# Nanobody swaps against archaeal elongation factor 1-beta

Target, archaeal elongation factor 1-beta: MANEVAVSMKIFLEDQGKMGETIAEISKIVKVNSHKTEDIGFGIKALKIIFLMPDGGGIDELEEKIATVPNVSQAQIEEVSRL

Starting nanobody, numbered sequentially: QVQLQESGGGLVQAGGSLRLSCAASGNTFSEMDMGWYRQAPGKEREFVAAIFVIGVTFYADSVKGRFTISRDNAKNTVYLQMNSLKPEDTAVYYCASDQDEYWGQGTQVTVSS

Predicted starting complex, target first:
């Protein structure tokens, strides 16, 4: 049985009109299982993603790498669930 | 209950600067996301800038690079530094908090050409 975890992450964007290309760039870093938007106020939306990764660490490194994607102002891990 | 009071508006020539302040009453300011809107005569109210508790900031495209939002939690105050002002920035500016739940009375900014 593969040891995988599901990571839920909230992504804050600089330009909401570039959400699609931002998802594409994030997808080069992690296997995005699903994504949606969340209203965070002032007519602004955050991107919420769920991605899968092997259980064994490295989540913080992935969070940092995702935070360096153009158009990402901040990335926050919300939940980690073992599968 | 939170009360918001804007100040710092006035008349300024194009190219000039103003700094708006919004003082919040209450002891939960540090837990509040804060923002600025503006409404010009005959136009709908539009988003200008926001600063979230986590420190992330957002700006309307029309003000990026010219306006800066900041906050001072010790003074329960949010600021809007407005540089390189243009006549189209003329509006009543409103402070708002917590996803538009609370609003101030507004402060008039007039930019003459």
């Amino acid at each position: 049985m593969a040891n995988e975890v599901a990571v839920s992450m909230k992504i804050f964007l600089e330009d909401q009109g570039k959400m699609g290309e931002t998802i594409a760039e994030i997808s080069k870093i992690v296997k995005v299982n699903s994504h949606k938007t969340e209203d965070i106020g002032f007519g602004i939306k955050a991107l919420k993603i769920i991605f899968l990764m092997p259980d064994g660490g490295g989540i913080d490194e992935l969070e940092e790498k995702i935070a360096t994607v153009p158009n990402v102002s901040q990335a926050q891990i919300e939940e980690v669930s073992r599968l | 209950q939170v009360q918001l009071q804007e100040s710092g508006g006035g008349l300024v020539q194009a190219g000039g600067s103003l700094r708006l302040s919004c003082a919040a009453s209450g002891n939960t300011f540090s837990e509040m996301d804060m923002g600025w809107y503006r409404q010009a005569p005959g136009k709908e109210r539009e988003f200008v800038a926001a600063i979230f508790v986590i420190g992330v900031t957002f700006y309307a495209d029309s003000v990026k690079g010219r306006f800066t939002i900041s906050r001072d939690n010790a003074k329960n105050t949010v600021y809007l530094q407005m540089n390189s002002l243009k006549p189209e920035d003329t509006a009543v500016y409103y402070c708002a908090s917590d996803q538009d739940e609370y609003w101030g009375q507004g402060t008039q900014v007039t930019v003459s050409s």

All structures and binding effects here come from computation, not experiment.

## Round 1: A50F/A96K/D100G

Q: Where does A50F/A96K/D100G land relative to the starting design?

A: Far below it in predicted binding, so the start remains the current lead. Binder Ala50 rests against target Phe42, which binder Ala96 grazes. The variant cannot be placed reliably. Larger side chains may crowd Phe42, though no single swap can be blamed.

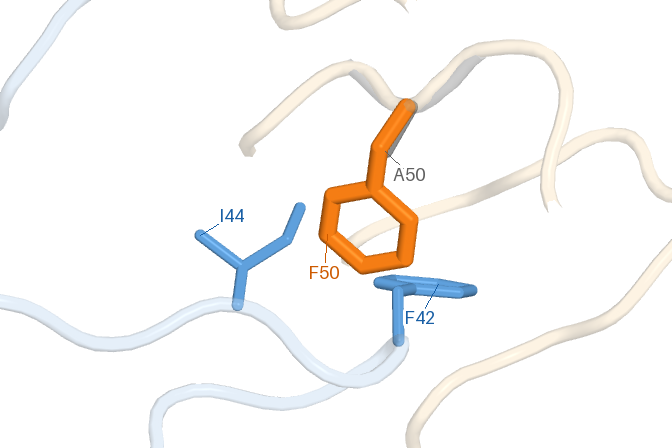
A50F is overlaid on the earlier pose near target Phe42 and Ile44, with the old side chain gray, the new orange and target residues blue. In every panel, a dashed line is a polar contact in that particular model; a bond that most other predictions lack is treated as absent in the text.

## Round 2: I54V/Q99S/D100G

Q: Would I54V/Q99S/D100G bind better or worse than the current lead?

A: Neither; the prediction is about the same, and the lead stays. In CDR2, Val54 keeps isoleucine's contact with target Phe12 and adds Gln74. CDR3 positions 99 and 100 make no lasting contact before or after.

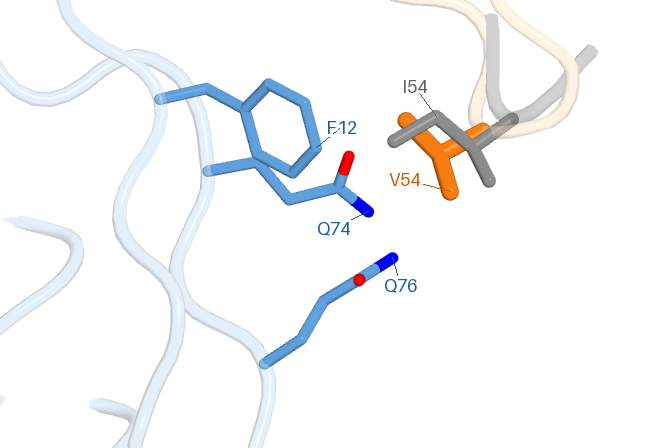
I54V is shown with target Phe12, Gln74 and Gln76.

## Round 3: I54V/S97V

Q: Briefly: I54V/S97V and binding?

A: No predicted effect, so neither swap is kept. Binder Val54 meets target Gln74 and Gln76 as well as Phe12, while binder position 97 still only brushes target Phe42. Extra contacts need not bring a gain.

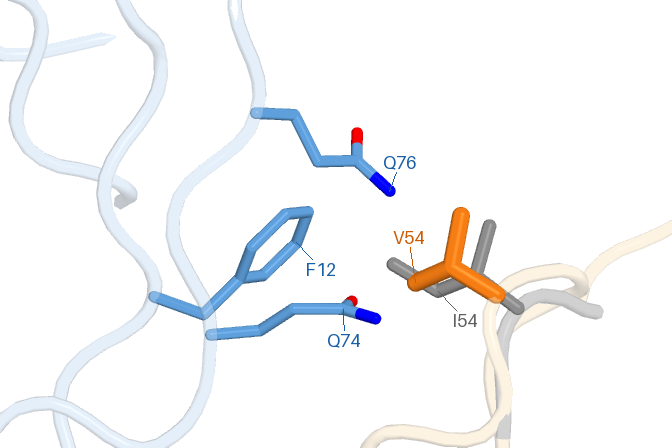
I54V appears beside target Phe12, Gln74 and Gln76.

## Round 4: V56H/Q99Y

Q: Is V56H/Q99Y likely to strengthen binding?

A: No, it is predicted to weaken it greatly and is dropped. CDR2's Val56 lies against target Phe12 and Gln74, while binder Gln99 has no steady partner. Polar histidine may suit that patch poorly, but the variant gives no dependable structure to check.

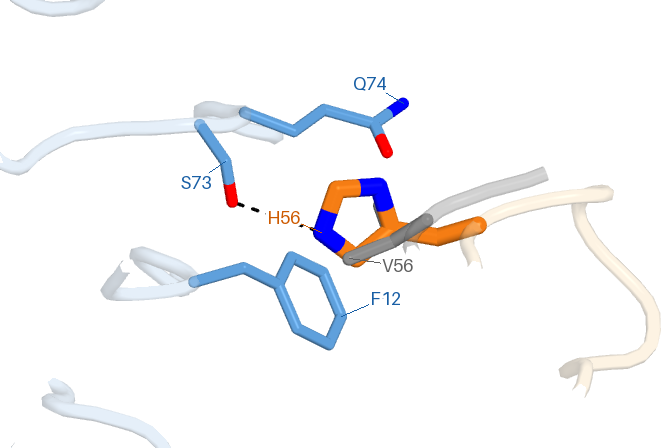
V56H is shown with target Phe12, Ser73 and Gln74.

## Round 5: F52I/I54M/A96P

Q: Following F52I/I54M/A96P, how does the binder compare with the current lead?

A: It is predicted to bind far worse, and the lead holds. Binder Phe52 covers target Ile40, Phe42 and Ile44. The variant's placement is uncertain; losing that ring could hurt, as could proline distorting the base of CDR3.

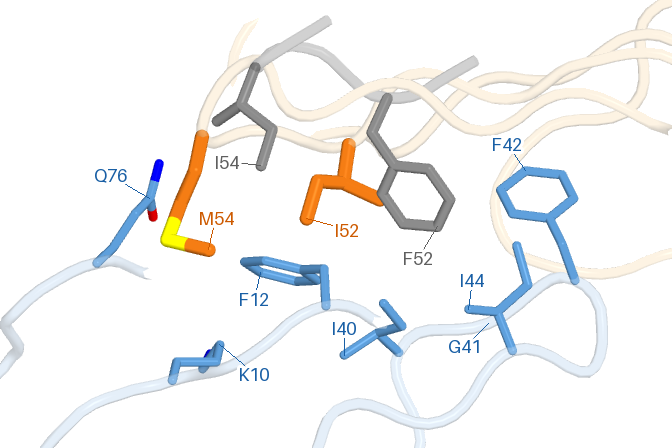
F52I/I54M is shown with target residues including Phe12, Ile40, Phe42 and Ile44.

## Round 6: M32L/I54V/F58Y

Q: Would you expect M32L/I54V/F58Y to help the binder engage the target?

A: Yes, it is predicted to help and becomes the current lead. In CDR2, Tyr58 keeps phenylalanine's contact with target Ile44, gives up Ile40 and hydrogen-bonds to the target's Leu13 backbone. Binder Val54 adds target Gln74, and CDR1's position 32 stays off the interface. The new hydroxyl is a plausible contributor, but is not tested alone.

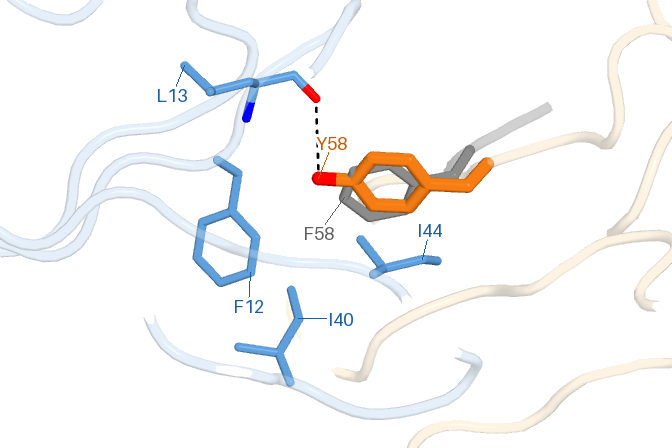
F58Y appears with target Phe12, Leu13, Ile40 and Ile44.

## Round 7: D98A/Q99S

Q: Where does D98A/Q99S land relative to the current lead?

A: Above it in predicted binding, and both swaps carry forward. CDR3's Asp98 only skims target Gly41 and Phe42, whereas Ala98 settles against that ring. A methyl group may suit an aromatic neighbor better than a charge does. Binder position 99 still lacks a steady contact.

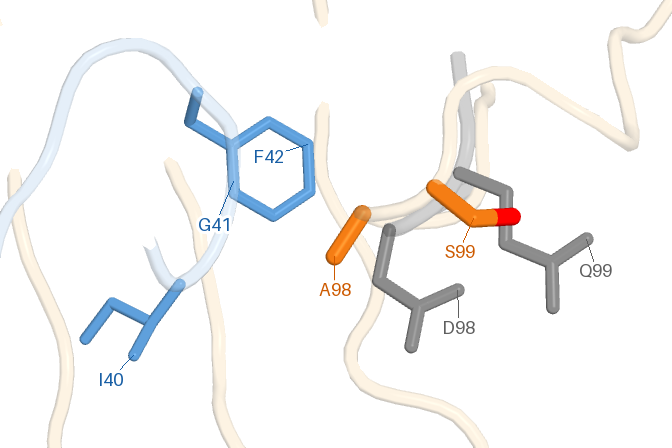
D98A/Q99S is shown with target Ile40, Gly41 and Phe42.

## Round 8: A98D/D100L

Q: Would A98D/D100L bind better or worse than the current lead?

A: Worse, by prediction, so the lead stays. Binder Asp98 keeps alanine's contact with target Phe42, adding Gly41 and a hydrogen bond to the Phe42 backbone. Binder position 100 remains uninvolved. These contacts do not explain the loss, though partly burying a charge might.

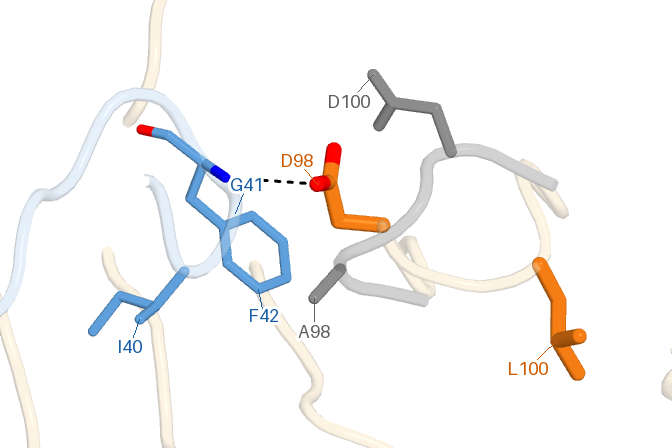
A98D/D100L appears with target Ile40, Gly41 and Phe42.

## Round 9: D33E/Y58F/A98V

Q: Briefly: D33E/Y58F/A98V and binding?

A: It severely impairs predicted binding and is discarded. Binder position 58 loses the hydroxyl that bonds to target Leu13, while positions 33 and 98 grow beside target Phe42. Either change could matter, but no trustworthy complex emerges.

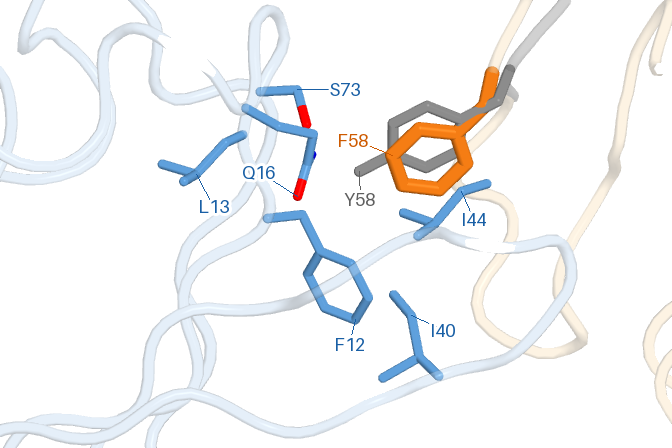
Y58F is shown with target residues including Leu13, Gln16 and Ile44.

## Round 10: D33L/G35T/S97A

Q: Is D33L/G35T/S97A likely to strengthen binding?

A: No, computed binding is far weaker, and the lead stands. All three original binder residues sit at the fringe of target Phe42. The variant has no clear placement; threonine may need room that CDR1's Gly35 leaves open.

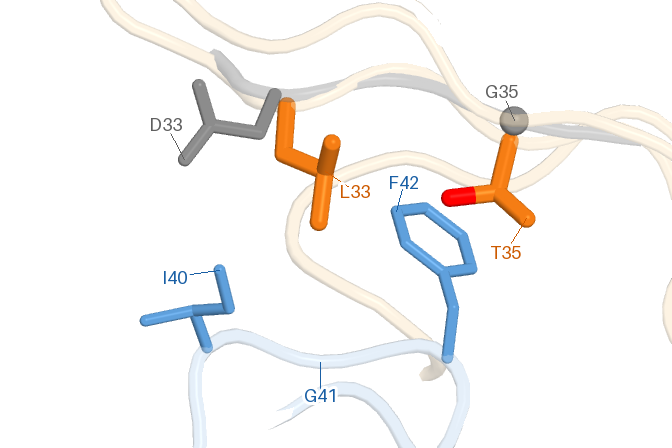
D33L/G35T is overlaid on the earlier pose near target Ile40, Gly41 and Phe42.

## Round 11: F52L/V54F/A96L

Q: Following F52L/V54F/A96L, how does the binder compare with the current lead?

A: It is modelled to bind far worse and is dropped. Binder position 52 leaves target Ile40, Phe42 and Ile44 for Phe12, which binder Val56 loses. The binder's Phe54 keeps valine's partners, and its Leu96 presses on target Phe42. Neither seems to make up for the missing ring at 52.

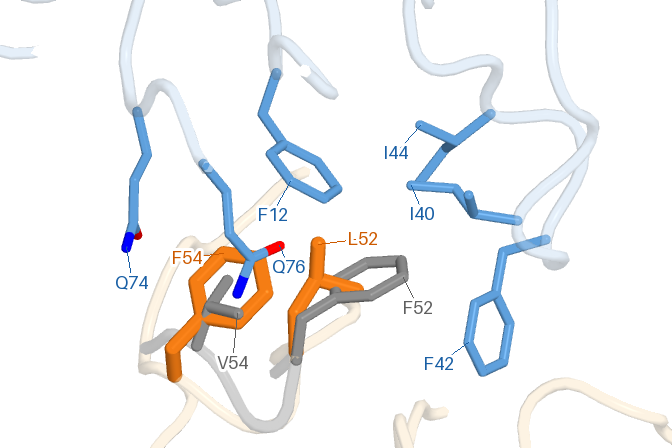
F52L/V54F appears with target residues including Phe12, Ile40, Phe42 and Gln74.

## Round 12: G35E/V54I/Y58F

Q: Would you expect G35E/V54I/Y58F to help the binder engage the target?

A: No, it is expected to hinder engagement greatly, and the lead remains. The binder loses the hydroxyl bonded to target Leu13 and gains a bulky charge near target Phe42. Both seem likelier causes than restoring binder Ile54, but the variant's contacts cannot be read reliably.

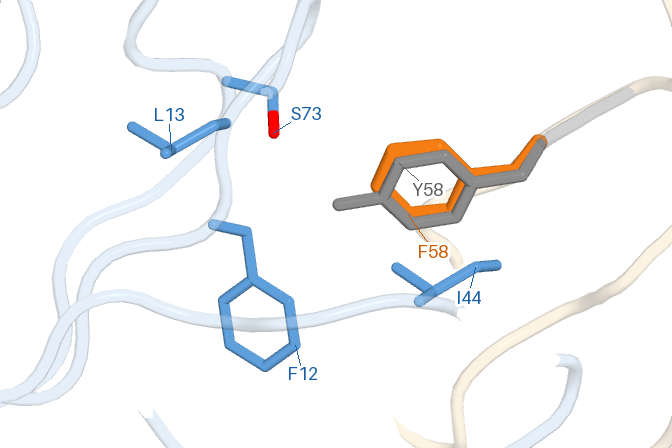
Y58F is overlaid on the earlier pose near target Phe12, Leu13, Ile44 and Ser73.

## Round 13: M34I/F52Y/V56Y

Q: Where does M34I/F52Y/V56Y land relative to the current lead?

A: Above it in predicted binding, making it the new lead. Binder Tyr52 retains target Ile40 and Phe42, loses Ile44 and hydrogen-bonds to the Ile40 and Gly41 backbone. Binder Tyr56 keeps target Phe12 and Ser73, trades Gln74 for Leu13 and Ile40, and takes over the Leu13 backbone bond from binder Tyr58.

Elsewhere in the binder, Tyr58 gains target Glu14, Phe47 gains target Ile44, and Val54 exchanges packing for a backbone hydrogen bond with target Gln74. Position 34 still only grazes target Phe42. Tyrosine may suit this site because it can cover nonpolar side chains while bonding to exposed backbone, though the credit belongs to the swaps jointly.

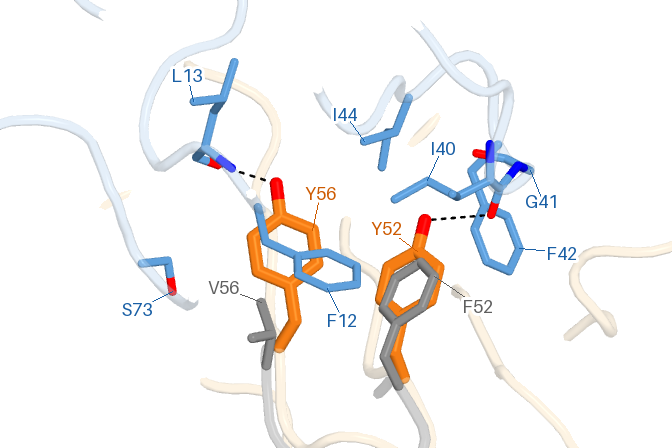
F52Y/V56Y is shown with target residues including Phe12, Leu13, Ile40, Gly41 and Phe42.

## Round 14: G35A/Y52R/Y58R

Q: Would G35A/Y52R/Y58R bind better or worse than the current lead?

A: Far worse, by prediction, so it is set aside. In the lead, Tyr52 bonds to the target backbone at Ile40 and Gly41, and Tyr58 does so at target Gln16. Flexible, charged arginines probably replace these rings poorly, although no credible arrangement is found.

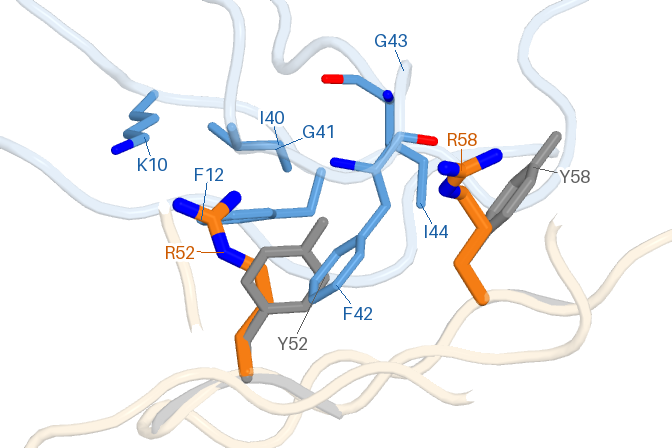
Y52R/Y58R is overlaid on the earlier pose near target residues including Phe12, Ile40, Phe42 and Ile44.

## Round 15: A50T/Y52A/Y58F

Q: Briefly: A50T/Y52A/Y58F and binding?

A: It sharply impairs predicted binding and is not kept. The binder loses a ring and two backbone-bonding hydroxyls, while its position 50 grows against target Phe42. With the variant's docking unresolved, the cause stays open.

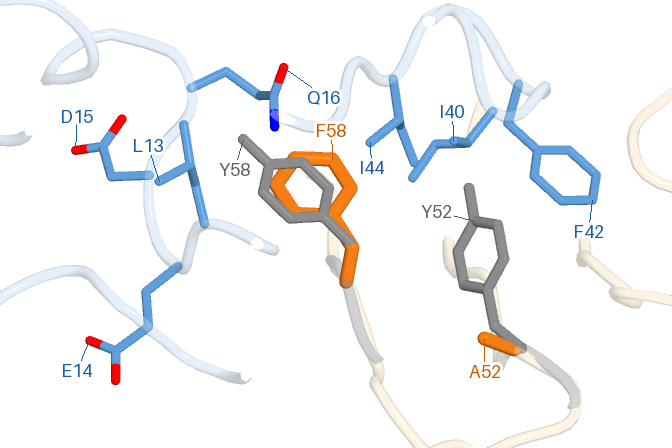
Y52A/Y58F is overlaid on the earlier pose near target residues including Gln16, Ile40 and Phe42.

## Round 16: D33T/I34R/Y56S

Q: Is D33T/I34R/Y56S likely to strengthen binding?

A: No, a large weakening is predicted, and the lead holds. Binder Ser56 touches target Phe12 and bonds to Ser73, but loses Leu13 and Ile40. Binder Tyr58 shifts from target Glu14 and Gln16 to Leu13. Serine seems too short to replace the ring. Binder positions 33 and 34 stay marginal, though Arg34 might disturb the fold.

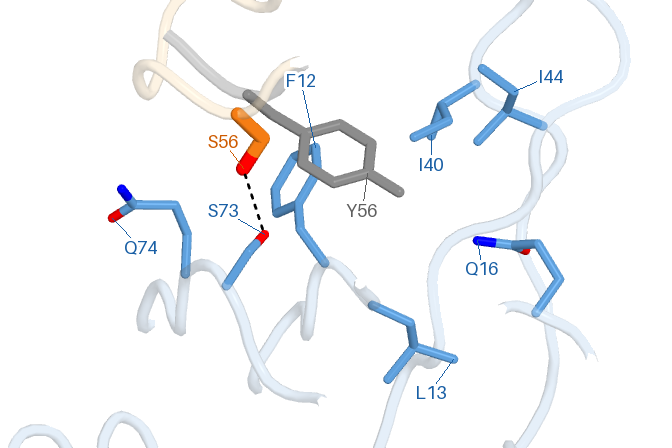
Y56S appears with target residues including Phe12, Leu13, Ile40 and Ser73.

## Round 17: Y58M/A98W

Q: Following Y58M/A98W, how does the binder compare with the current lead?

A: It is predicted to bind far worse and is dropped. Binder Met58 keeps target Glu14 and Ile44 but loses Gln16 and its backbone bond. Binder Trp98, like alanine, meets target Phe42, now joined by binder Asp33, while binder Tyr52 gains target Ile44. The lost bond or tryptophan's bulk may outweigh these additions.

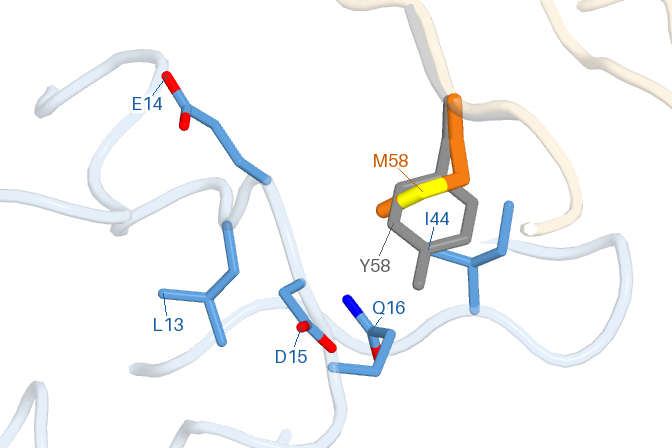
Y58M is shown with target residues including Glu14, Gln16 and Ile44.

## Round 18: Y52L/G55T/Y58H

Q: Would you expect Y52L/G55T/Y58H to help the binder engage the target?

A: No, predicted engagement falls steeply, and the lead stays. Binder Leu52 abandons target Ile40, Gly41 and Phe42 for Phe12. Binder His58 retains only target Ile44, which binder Phe47 loses, and binder position 55 still just skims target Gln74. Losing both tyrosines' backbone bonds plausibly contributes.

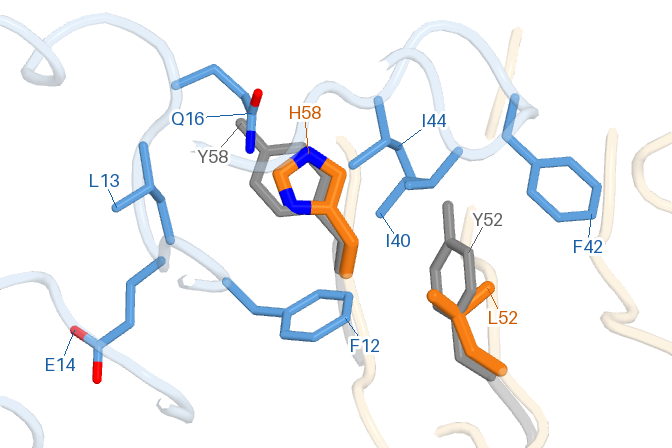
Y52L/Y58H appears with target residues including Phe12, Gln16, Phe42 and Ile44.

## The resulting design

The best design comes from round 13. It carries M32L/M34I/F52Y/I54V/V56Y/F58Y/D98A/Q99S and is predicted to bind far better than the start, with a confidently modelled interface.

Final sequence: QVQLQESGGGLVQAGGSLRLSCAASGNTFSELDIGWYRQAPGKEREFVAAIYVVGYTYYADSVKGRFTISRDNAKNTVYLQMNSLKPEDTAVYYCASASDEYWGQGTQVTVSS

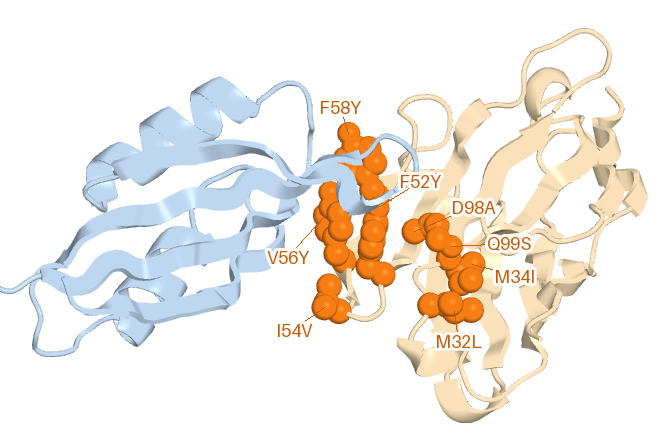
The whole complex shows the target in pale blue and the binder in pale orange, with side chains changed from the start as orange spheres.

## What this target wants

The predictions favor CDR2 tyrosines that combine packing with hydrogen bonds to the target backbone: Tyr52 to target Ile40 and Gly41, Tyr56 to target Leu13, and Tyr58 to target Gln16. A modest nonpolar residue such as valine at binder position 54 suits target Phe12.

Around target Phe42, they favor the binder's framework rings Tyr37 and Phe47, which are never swapped, together with its small Ala50 and Ala98.

They disfavor added bulk or charge at binder positions 35, 50, 96 and 98, and replacement of the three CDR2 tyrosines. Because every round combines swaps, these preferences for single positions remain inferences.